# Greasy helices, charged edges: a minibinder for a DUF3969 family protein

The target is a DUF3969 family protein from *Deltaproteobacteria bacterium*, possibly one domain of it. Its binding site poses a mixed chemical problem. The middle is a nonpolar helical surface, with W29 flanked by L5, F9, L12, C25, L26 and Y30. Around it lie charged residues: R21 and E22 on one side, R40 on another, and R108 and K110 in a loop. A binder has to cover the greasy part while answering charges of both signs.

Target sequence: MSRSLHPAFIDLLSSSSLSDREIRCLVGWYALSLADLLKRRCITVRYAEQVLFNLEVVQQLEKRRLTDCVEVIDWGMQLEDWEAHTPEQLSEAIDTVAQFAQQLLTQRMKSSSILTKPARQRTQRQTSNHLS

The binder is an 85-residue minibinder built from three helices. Helix 3 provides most of the contacts, laying F62, L66, A69, F72 and L76 along the nonpolar surface. Helices 1 and 2 add support from the sides.

Starting binder sequence: SEERKELRKELREITEKYKEELEEAVKNKDYEKLYEALAKMLEEEADAIDENFEDEEDQEEFKRALELALKFLKALYEELDKNSQ

Computed backbone of the complex, before any changes:
Amino acid sequence: MSRSLHPAFIDLLSSSSLSDREIRCLVGWYALSLADLLKRRCITVRYAEQVLFNLEVVQQLEKRRLTDCVEVIDWGMQLEDWEAHTPEQLSEAIDTVAQFAQQLLTQRMKSSSILTKPARQRTQRQTSNHLS
Amino acid sequence: SEERKELRKELREITEKYKEELEEAVKNKDYEKLYEALAKMLEEEADAIDENFEDEEDQEEFKRALELALKFLKALYEELDKNSQ
């Protein structure tokens, strides 16, 4: 039964055992793999929503402030609209999900530290303030 | 983003390498072989991406995340196999 799979995933996202980077990579790998299965028609868009592309996942990622991951899930949630209204564009929409997932996986810098660091010490409004 | 273009090309080449194995598994509804081919493909893609990480901690986190993802995918493929009967 697939219902035990999704609750276990949510428990993993909500736990403190994984770092933000591990979560980004996990979301990246999972989304990339589901996109491949969608293109091969091995799963339906509805099934992909049930296991990953849903609001419960968004809530967990938002609690961690992982907005790049939320964007991937948001694109996955929109696949239903593509399938229903412009199915000829569905394959391209799935490719977009895959591209965002790959961006999560190919981050070479520790960009999470950049996103969370207090930029107020570094960011002085040079160009918007005065002569620079 | 020259490095990203080169990496994307390498990832496409890896995907192309496994294309026939994956398509044959899908055609035959052989979900065990489908999972095995996908896992090999993802591991090879991970090796390609991992070459660009300098920090050992980043590599360990990346590898751990793949292992967790493969666990969920394996369970997913087992469900697909049950439902195909």

Structures and outcomes alike are computed: every effect on binding comes from a structure prediction model's scoring of the interface, not from an experiment. Each mutant below is compared with the current lead, which at first is the starting binder.

## L38F, A65G and A69V

In the L38F, A65G, A69V variant, recognition of the target is predicted to be poorer, so the starting binder stays the lead. L38, on helix 2, only grazes the target's S33 and D36, and F38 rests on both. On helix 3, A65 sits against C25 and L26, while G65 has only light contact there. V69 keeps A69's contact with W29 and adds L26 and Y30. Further along the helix, though, L73 loses Y30 and L80 loses I43. The bulkier side chains may gain contact locally at the expense of the helix's far end, but the three mutations can't be separated.

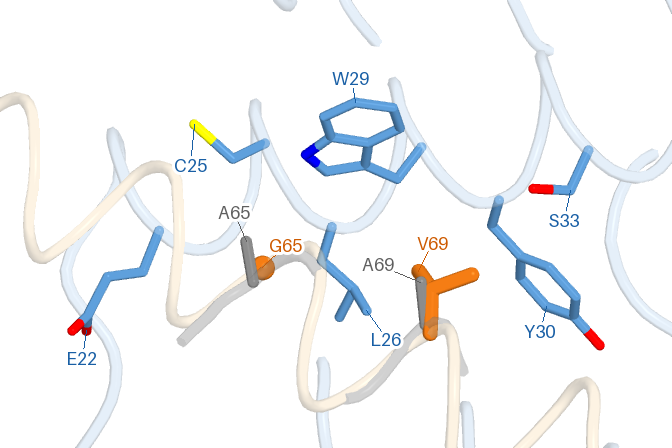
Close-up of A65G and A69V near target residues E22, C25, L26, W29, Y30 and S33, with old side chains in gray, new ones in orange and the target in blue. Dashes in these pictures mark polar contacts in a single prediction; the description keeps to bonds found in a majority of the models.

## L22A, A65Y and E79D

It is L22A, A65Y and E79D together that are being evaluated, and the resulting mutant is predicted to be a far looser binder than the current lead, which is kept. In the lead, L22 on helix 1 lies against the target's R40, A65 against C25 and L26, and E79 hydrogen-bonds to Y47. The model finds no reliable placement for this mutant, so there are no new contacts to read. One plausible inference is that tyrosine is too large for the space A65 fills, though either of the other changes could also contribute.

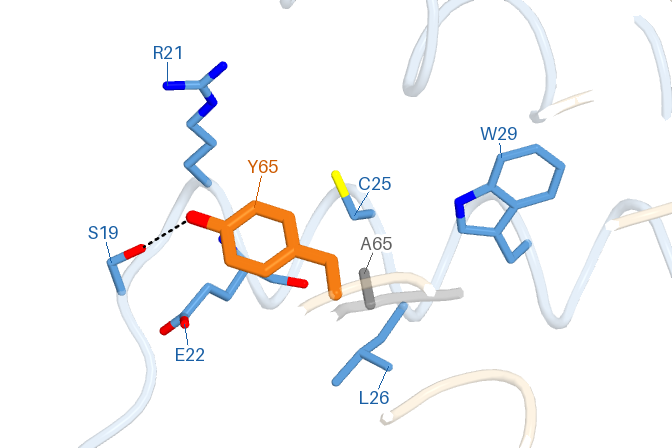
Close-up of A65Y near target residues S19, R21, E22, C25, L26 and W29.

## E45I and D50L

The affinity of the E45I, D50L variant for the target is predicted to increase, and this mutant becomes the current lead. Both positions are on helix 2. E45 has only slight contact with the target's W29 and L32, whereas I45 packs against W29. Position 50 has no steady contact before or after. Elsewhere, E57 gains a salt bridge with R21. Swapping a charged side chain for a nonpolar one beside tryptophan is a sensible match, but the pair was tested together, so D50L may matter too.

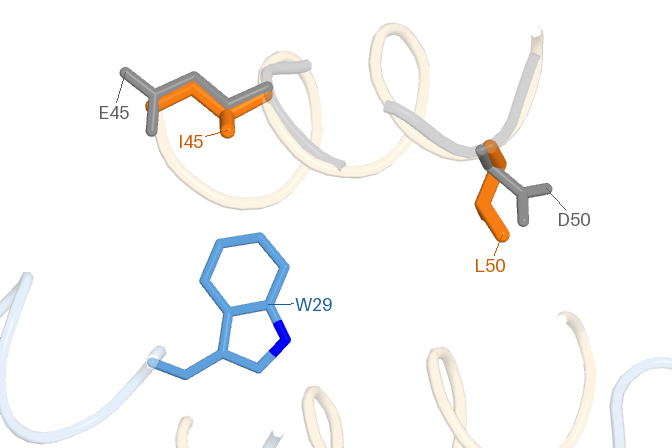
Close-up of E45I and D50L near target residue W29, with the old binder laid onto the new pose.

## E54T, E57Y and A69K

Should E54T, E57Y and A69K be adopted, the model expects the target to be held far more weakly; the lead is unchanged. E54, in the loop before helix 3, has no steady contact. E57 forms a salt bridge with the target's R21, and A69 packs on W29. Again the mutant has no dependable predicted pose. E57Y removes a negative charge that pairs with arginine, and A69K puts a positive charge on a nonpolar surface. Either could plausibly hurt, and the test doesn't say which does.

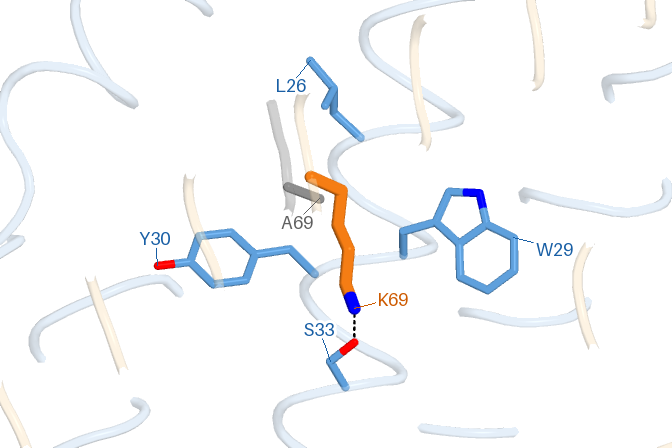
Close-up of A69K near target residues L26, W29, Y30 and S33.

## K63R, A65G and L66A

The affinity conferred by K63R, A65G and L66A is predicted to trail far behind that of the current lead, which stays in place. All three sit on helix 3. Position 63 has no steady contact either way. G65 again touches its neighbors only lightly, and A66 still reaches the target's W29, but with a much smaller side chain. E57 also loses its salt bridge with R21. Lost nonpolar bulk is a likely contributor, shared between positions 65 and 66.

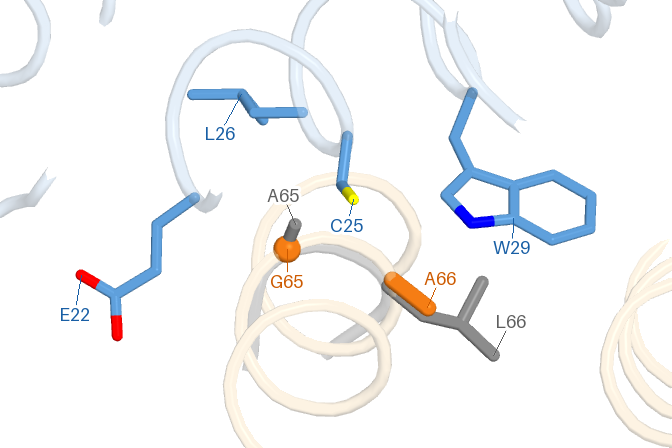
Close-up of A65G and L66A near target residues E22, C25, L26 and W29.

## L7Q, E56K and L76N

In the L7Q, E56K, L76N variant, recognition of the target is predicted to be far poorer, and the lead stands. L7, on helix 1, packs on the target's M109; Q7 merely brushes T106. K56, like E56, has no steady contact. L76, near the end of helix 3, rests on L37 and Y47. N76 instead hydrogen-bonds to Y30 and Y47, and still packs on Y47. These new polar bonds don't rescue the mutant, which also loses E57's salt bridge with R21. Replacing two leucines with polar side chains probably costs nonpolar contact.

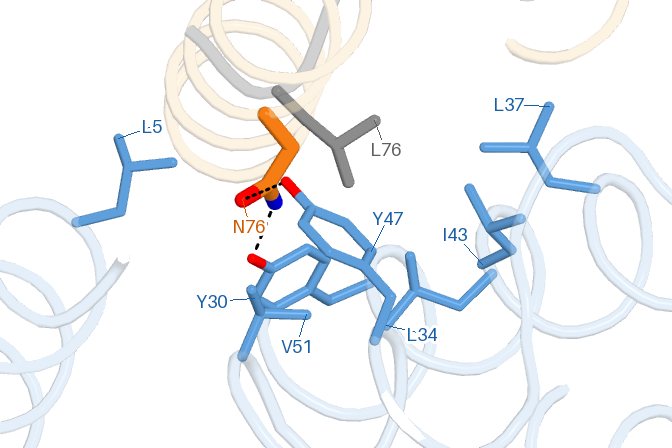
Close-up of L76N near target residues L5, Y30, L34, L37, I43, Y47 and V51.

## F53M, F62D and E79Q

It is F53M, F62D and E79Q that are being evaluated, and the resulting mutant is predicted to be a looser binder than the current lead, which is retained. F53 packs on the target's R108 and M109, but M53 makes only faint contact. F62 covers C25, W29 and L105. D62 keeps C25 and forms salt bridges with R21 and R108, giving up the other two. Q79 preserves the hydrogen bond to Y47. The new charge pairs may not repay the lost aromatic and nonpolar contact.

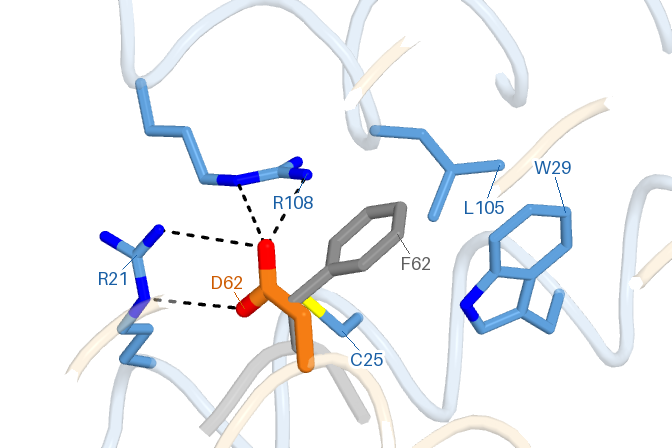
Close-up of F62D near target residues R21, C25, W29, L105 and R108.

## L66I and E78V

The affinity of the L66I, E78V variant for the target is predicted to decrease greatly, so the lead doesn't change. On helix 3, I66 packs on the target's W29 just as L66 does, and position 78 has no steady contact in either version. The contacts do not explain so large a drop.

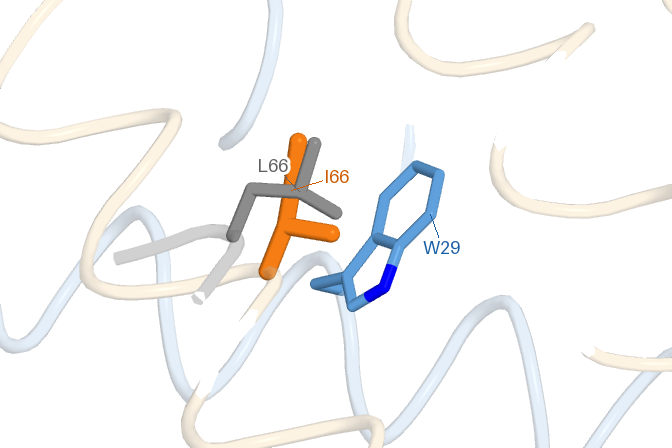
Close-up of L66I near target residue W29.

## N52I and E57L

Should N52I and E57L be adopted, the prediction is that the target will be held far more weakly, and the lead is kept. N52, at the end of helix 2, packs on the target's M109, a contact I52 lacks. E57 pairs with R21, while L57 only skims R21 and L105. Nearby, L7 and F53 also lose M109. Leucine cannot replace the negative charge facing R21, which may be part of the cost.

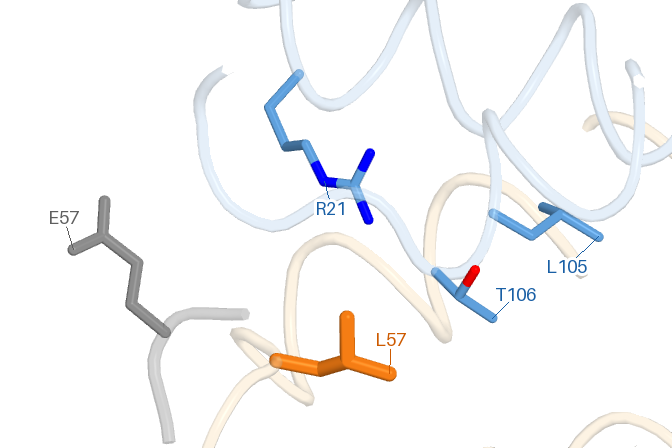
Close-up of E57L near target residues R21, L105 and T106, with the old binder laid onto the new pose.

## F62L

The affinity conferred by F62L is predicted to exceed that of the current lead, and the mutant takes over that role. This mutation stands alone, so the gain belongs to it. L62 packs on the same target residues as F62, namely C25, W29 and L105, and its backbone gains a hydrogen bond to W29. Leucine is smaller but still nonpolar, so it may suit this spot with less crowding.

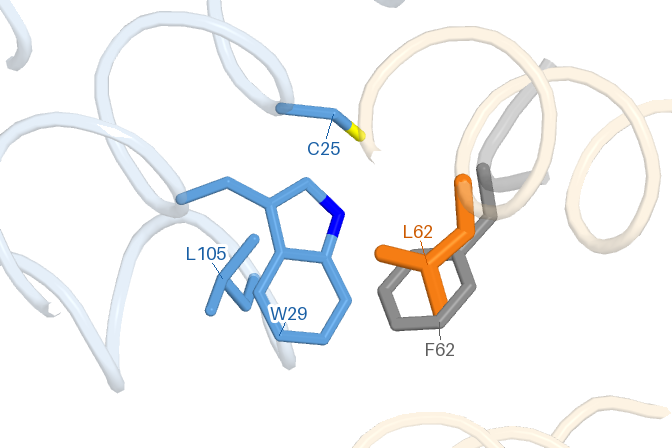
Close-up of F62L near target residues C25, W29 and L105.

## D58Q and R64H

In the D58Q, R64H variant, recognition of the target is predicted to be about intact, and the lead carries on unchanged. D58 forms a salt bridge with the target's R108, whereas Q58 only touches R21 lightly. R64's salt bridge with E22 becomes a hydrogen bond from H64. R4 also loses its hydrogen bonds to T106. With so many polar contacts gone, a near-even result isn't explained by the contacts.

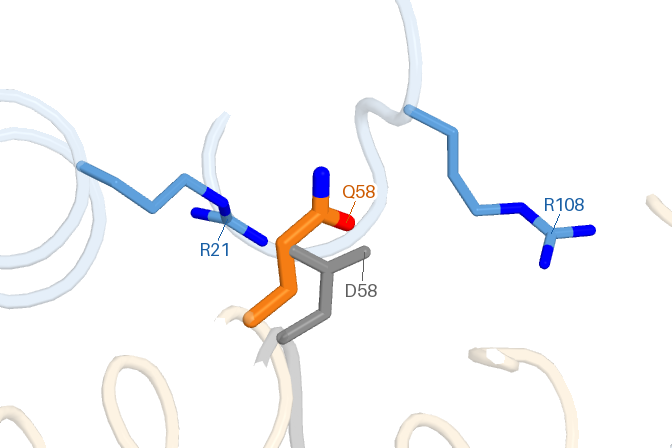
Close-up of D58Q near target residues R21 and R108.

## E79D

It is E79D alone that is being evaluated, and the resulting mutant is predicted to be about as tight a binder as the current lead, which is kept. Near the end of helix 3, D79 retains E79's hydrogen bond to the target's Y47 and trades contact with S2 for contact with M1. The shorter side chain carries the same charge, which fits the small effect.

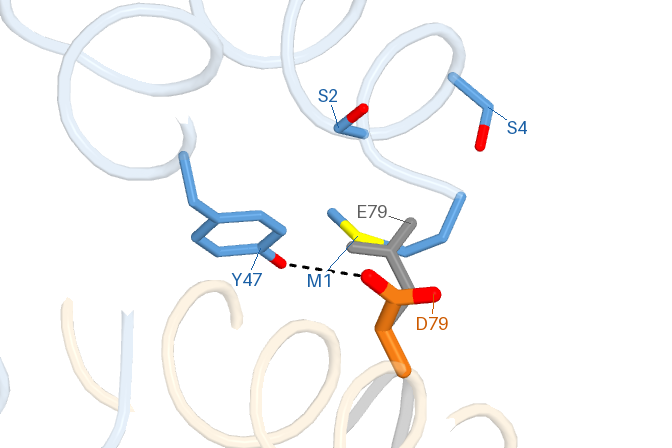
Close-up of E79D near target residues M1, S2, S4 and Y47.

## E3L, L7F and F72Y

The affinity of the E3L, L7F, F72Y variant for the target is predicted to decrease, leaving the lead as it was. On helix 1, L3 packs on the target's S111, and F7 keeps L7's contacts with T106 and M109. On helix 3, Y72 hydrogen-bonds to the backbone of A8 but no longer packs on Y30. Placing a hydroxyl in this nonpolar pocket may carry a cost, though the other two mutations could share the blame.

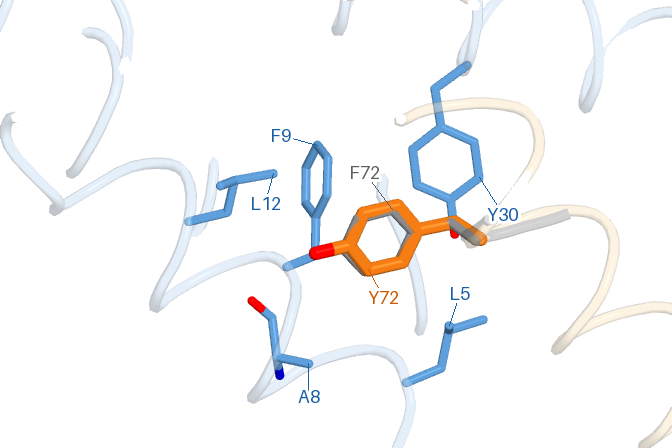
Close-up of F72Y near target residues L5, A8, F9, L12 and Y30.

## E3A, E61A and A65G

Should E3A, E61A and A65G be adopted, the model expects the target to be held more tightly, and this mutant becomes the current lead. A3 grazes the target's M109 as E3 does. E61 has a salt bridge with R21 and a hydrogen bond to S19, but it also sits close to the like-charged E22. A61 gives up both bonds and still packs on R21 and E22, while D55 picks up a salt bridge with R21. G65 has lighter contact than A65. Relief of the repulsion near E22 is one possible reason, but the three mutations aren't separated.

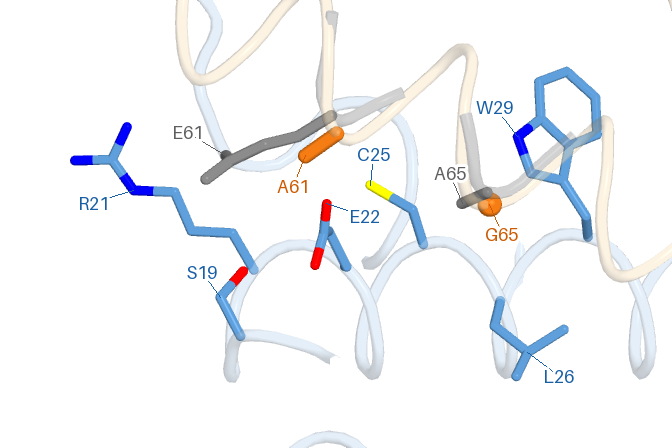
Close-up of E61A and A65G near target residues S19, R21, E22, C25, L26 and W29.

## S1Q, L62G and L66G

The affinity conferred by S1Q, L62G and L66G is predicted to trail far behind that of the current lead, which remains. Q1 loses S1's slight contact with the target's S111. On helix 3, G62 and G66 leave only weak contact with W29, where two leucines packed before. Glycine has no side chain to cover a nonpolar surface, and it also tends to loosen helices, so both changes are likely to hurt.

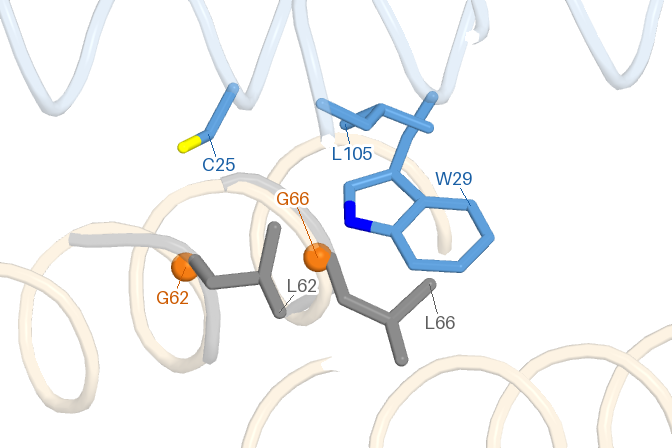
Close-up of L62G and L66G near target residues C25, W29 and L105.

## A3R, D55L and L66W

In the A3R, D55L, L66W variant, recognition of the target is predicted to be poorer, and the lead holds. R3 packs on the target's M109 and S113 but comes close to K110, which carries the same charge. L55 loses D55's salt bridge with R21. W66 still packs on W29, while L76 loses L5. Unfavorable charge changes at positions 3 and 55 may contribute, though L66W can't be excluded.

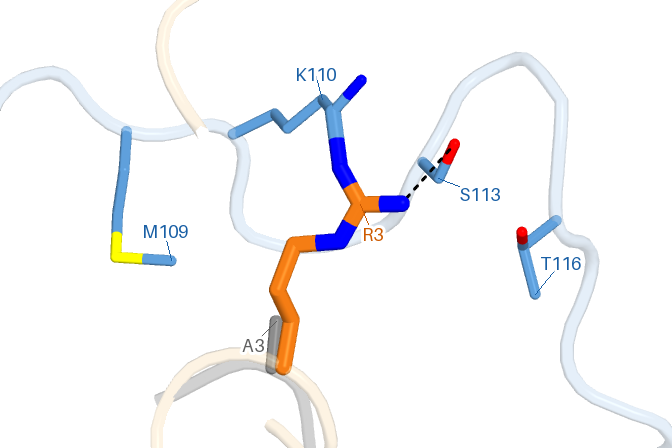
Close-up of A3R near target residues M109, K110, S113 and T116, with the old binder laid onto the new pose.

## The final design

The best design overall is therefore the lead set by E3A, E61A and A65G, which also carries E45I, D50L and F62L. It is predicted to bind far better than the starting binder, with a confidently modelled interface.

Final binder sequence: SEARKELRKELREITEKYKEELEEAVKNKDYEKLYEALAKMLEEIADAILENFEDEEDQEALKRGLELALKFLKALYEELDKNSQ

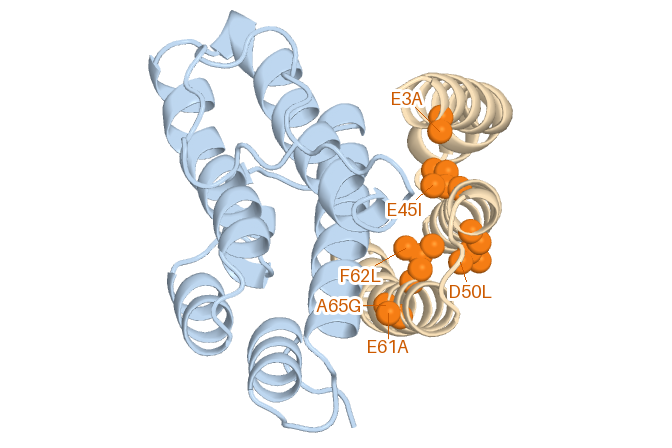
The whole final complex, with the target in pale blue, the binder in pale orange and the side chains that differ from the start as orange spheres.

## What this target wants from a binder

The predictions favor a nonpolar helix 3 over the target's W29 and its neighbors. Position 62 gives the clearest lesson: leucine beats phenylalanine on its own, and the mutants with aspartate or glycine there fare worse. Leucine also looks best kept at 66, since alanine, isoleucine, glycine and tryptophan all appear in losing mutants, though never alone. F72 and L76 are best left nonpolar, with the same caution. On helix 2, isoleucine at 45 is a promising partner for W29.

Around the edge, charge should complement the target. Acids at 55 and 57 can pair with R21, and mutants that replace them do worse. Not every polar contact is essential, however: D58Q with R64H is nearly neutral, as is E79D, which keeps the hydrogen bond to Y47. Small residues at 61 and 65 are compatible with the best design, but A65G also appears in losing mutants, so its own effect is unresolved.

What to avoid, as far as these predictions go, is stripping nonpolar bulk from the center, placing a positive charge near K110, or trading greasy contact for new polar bonds and assuming that they will compensate.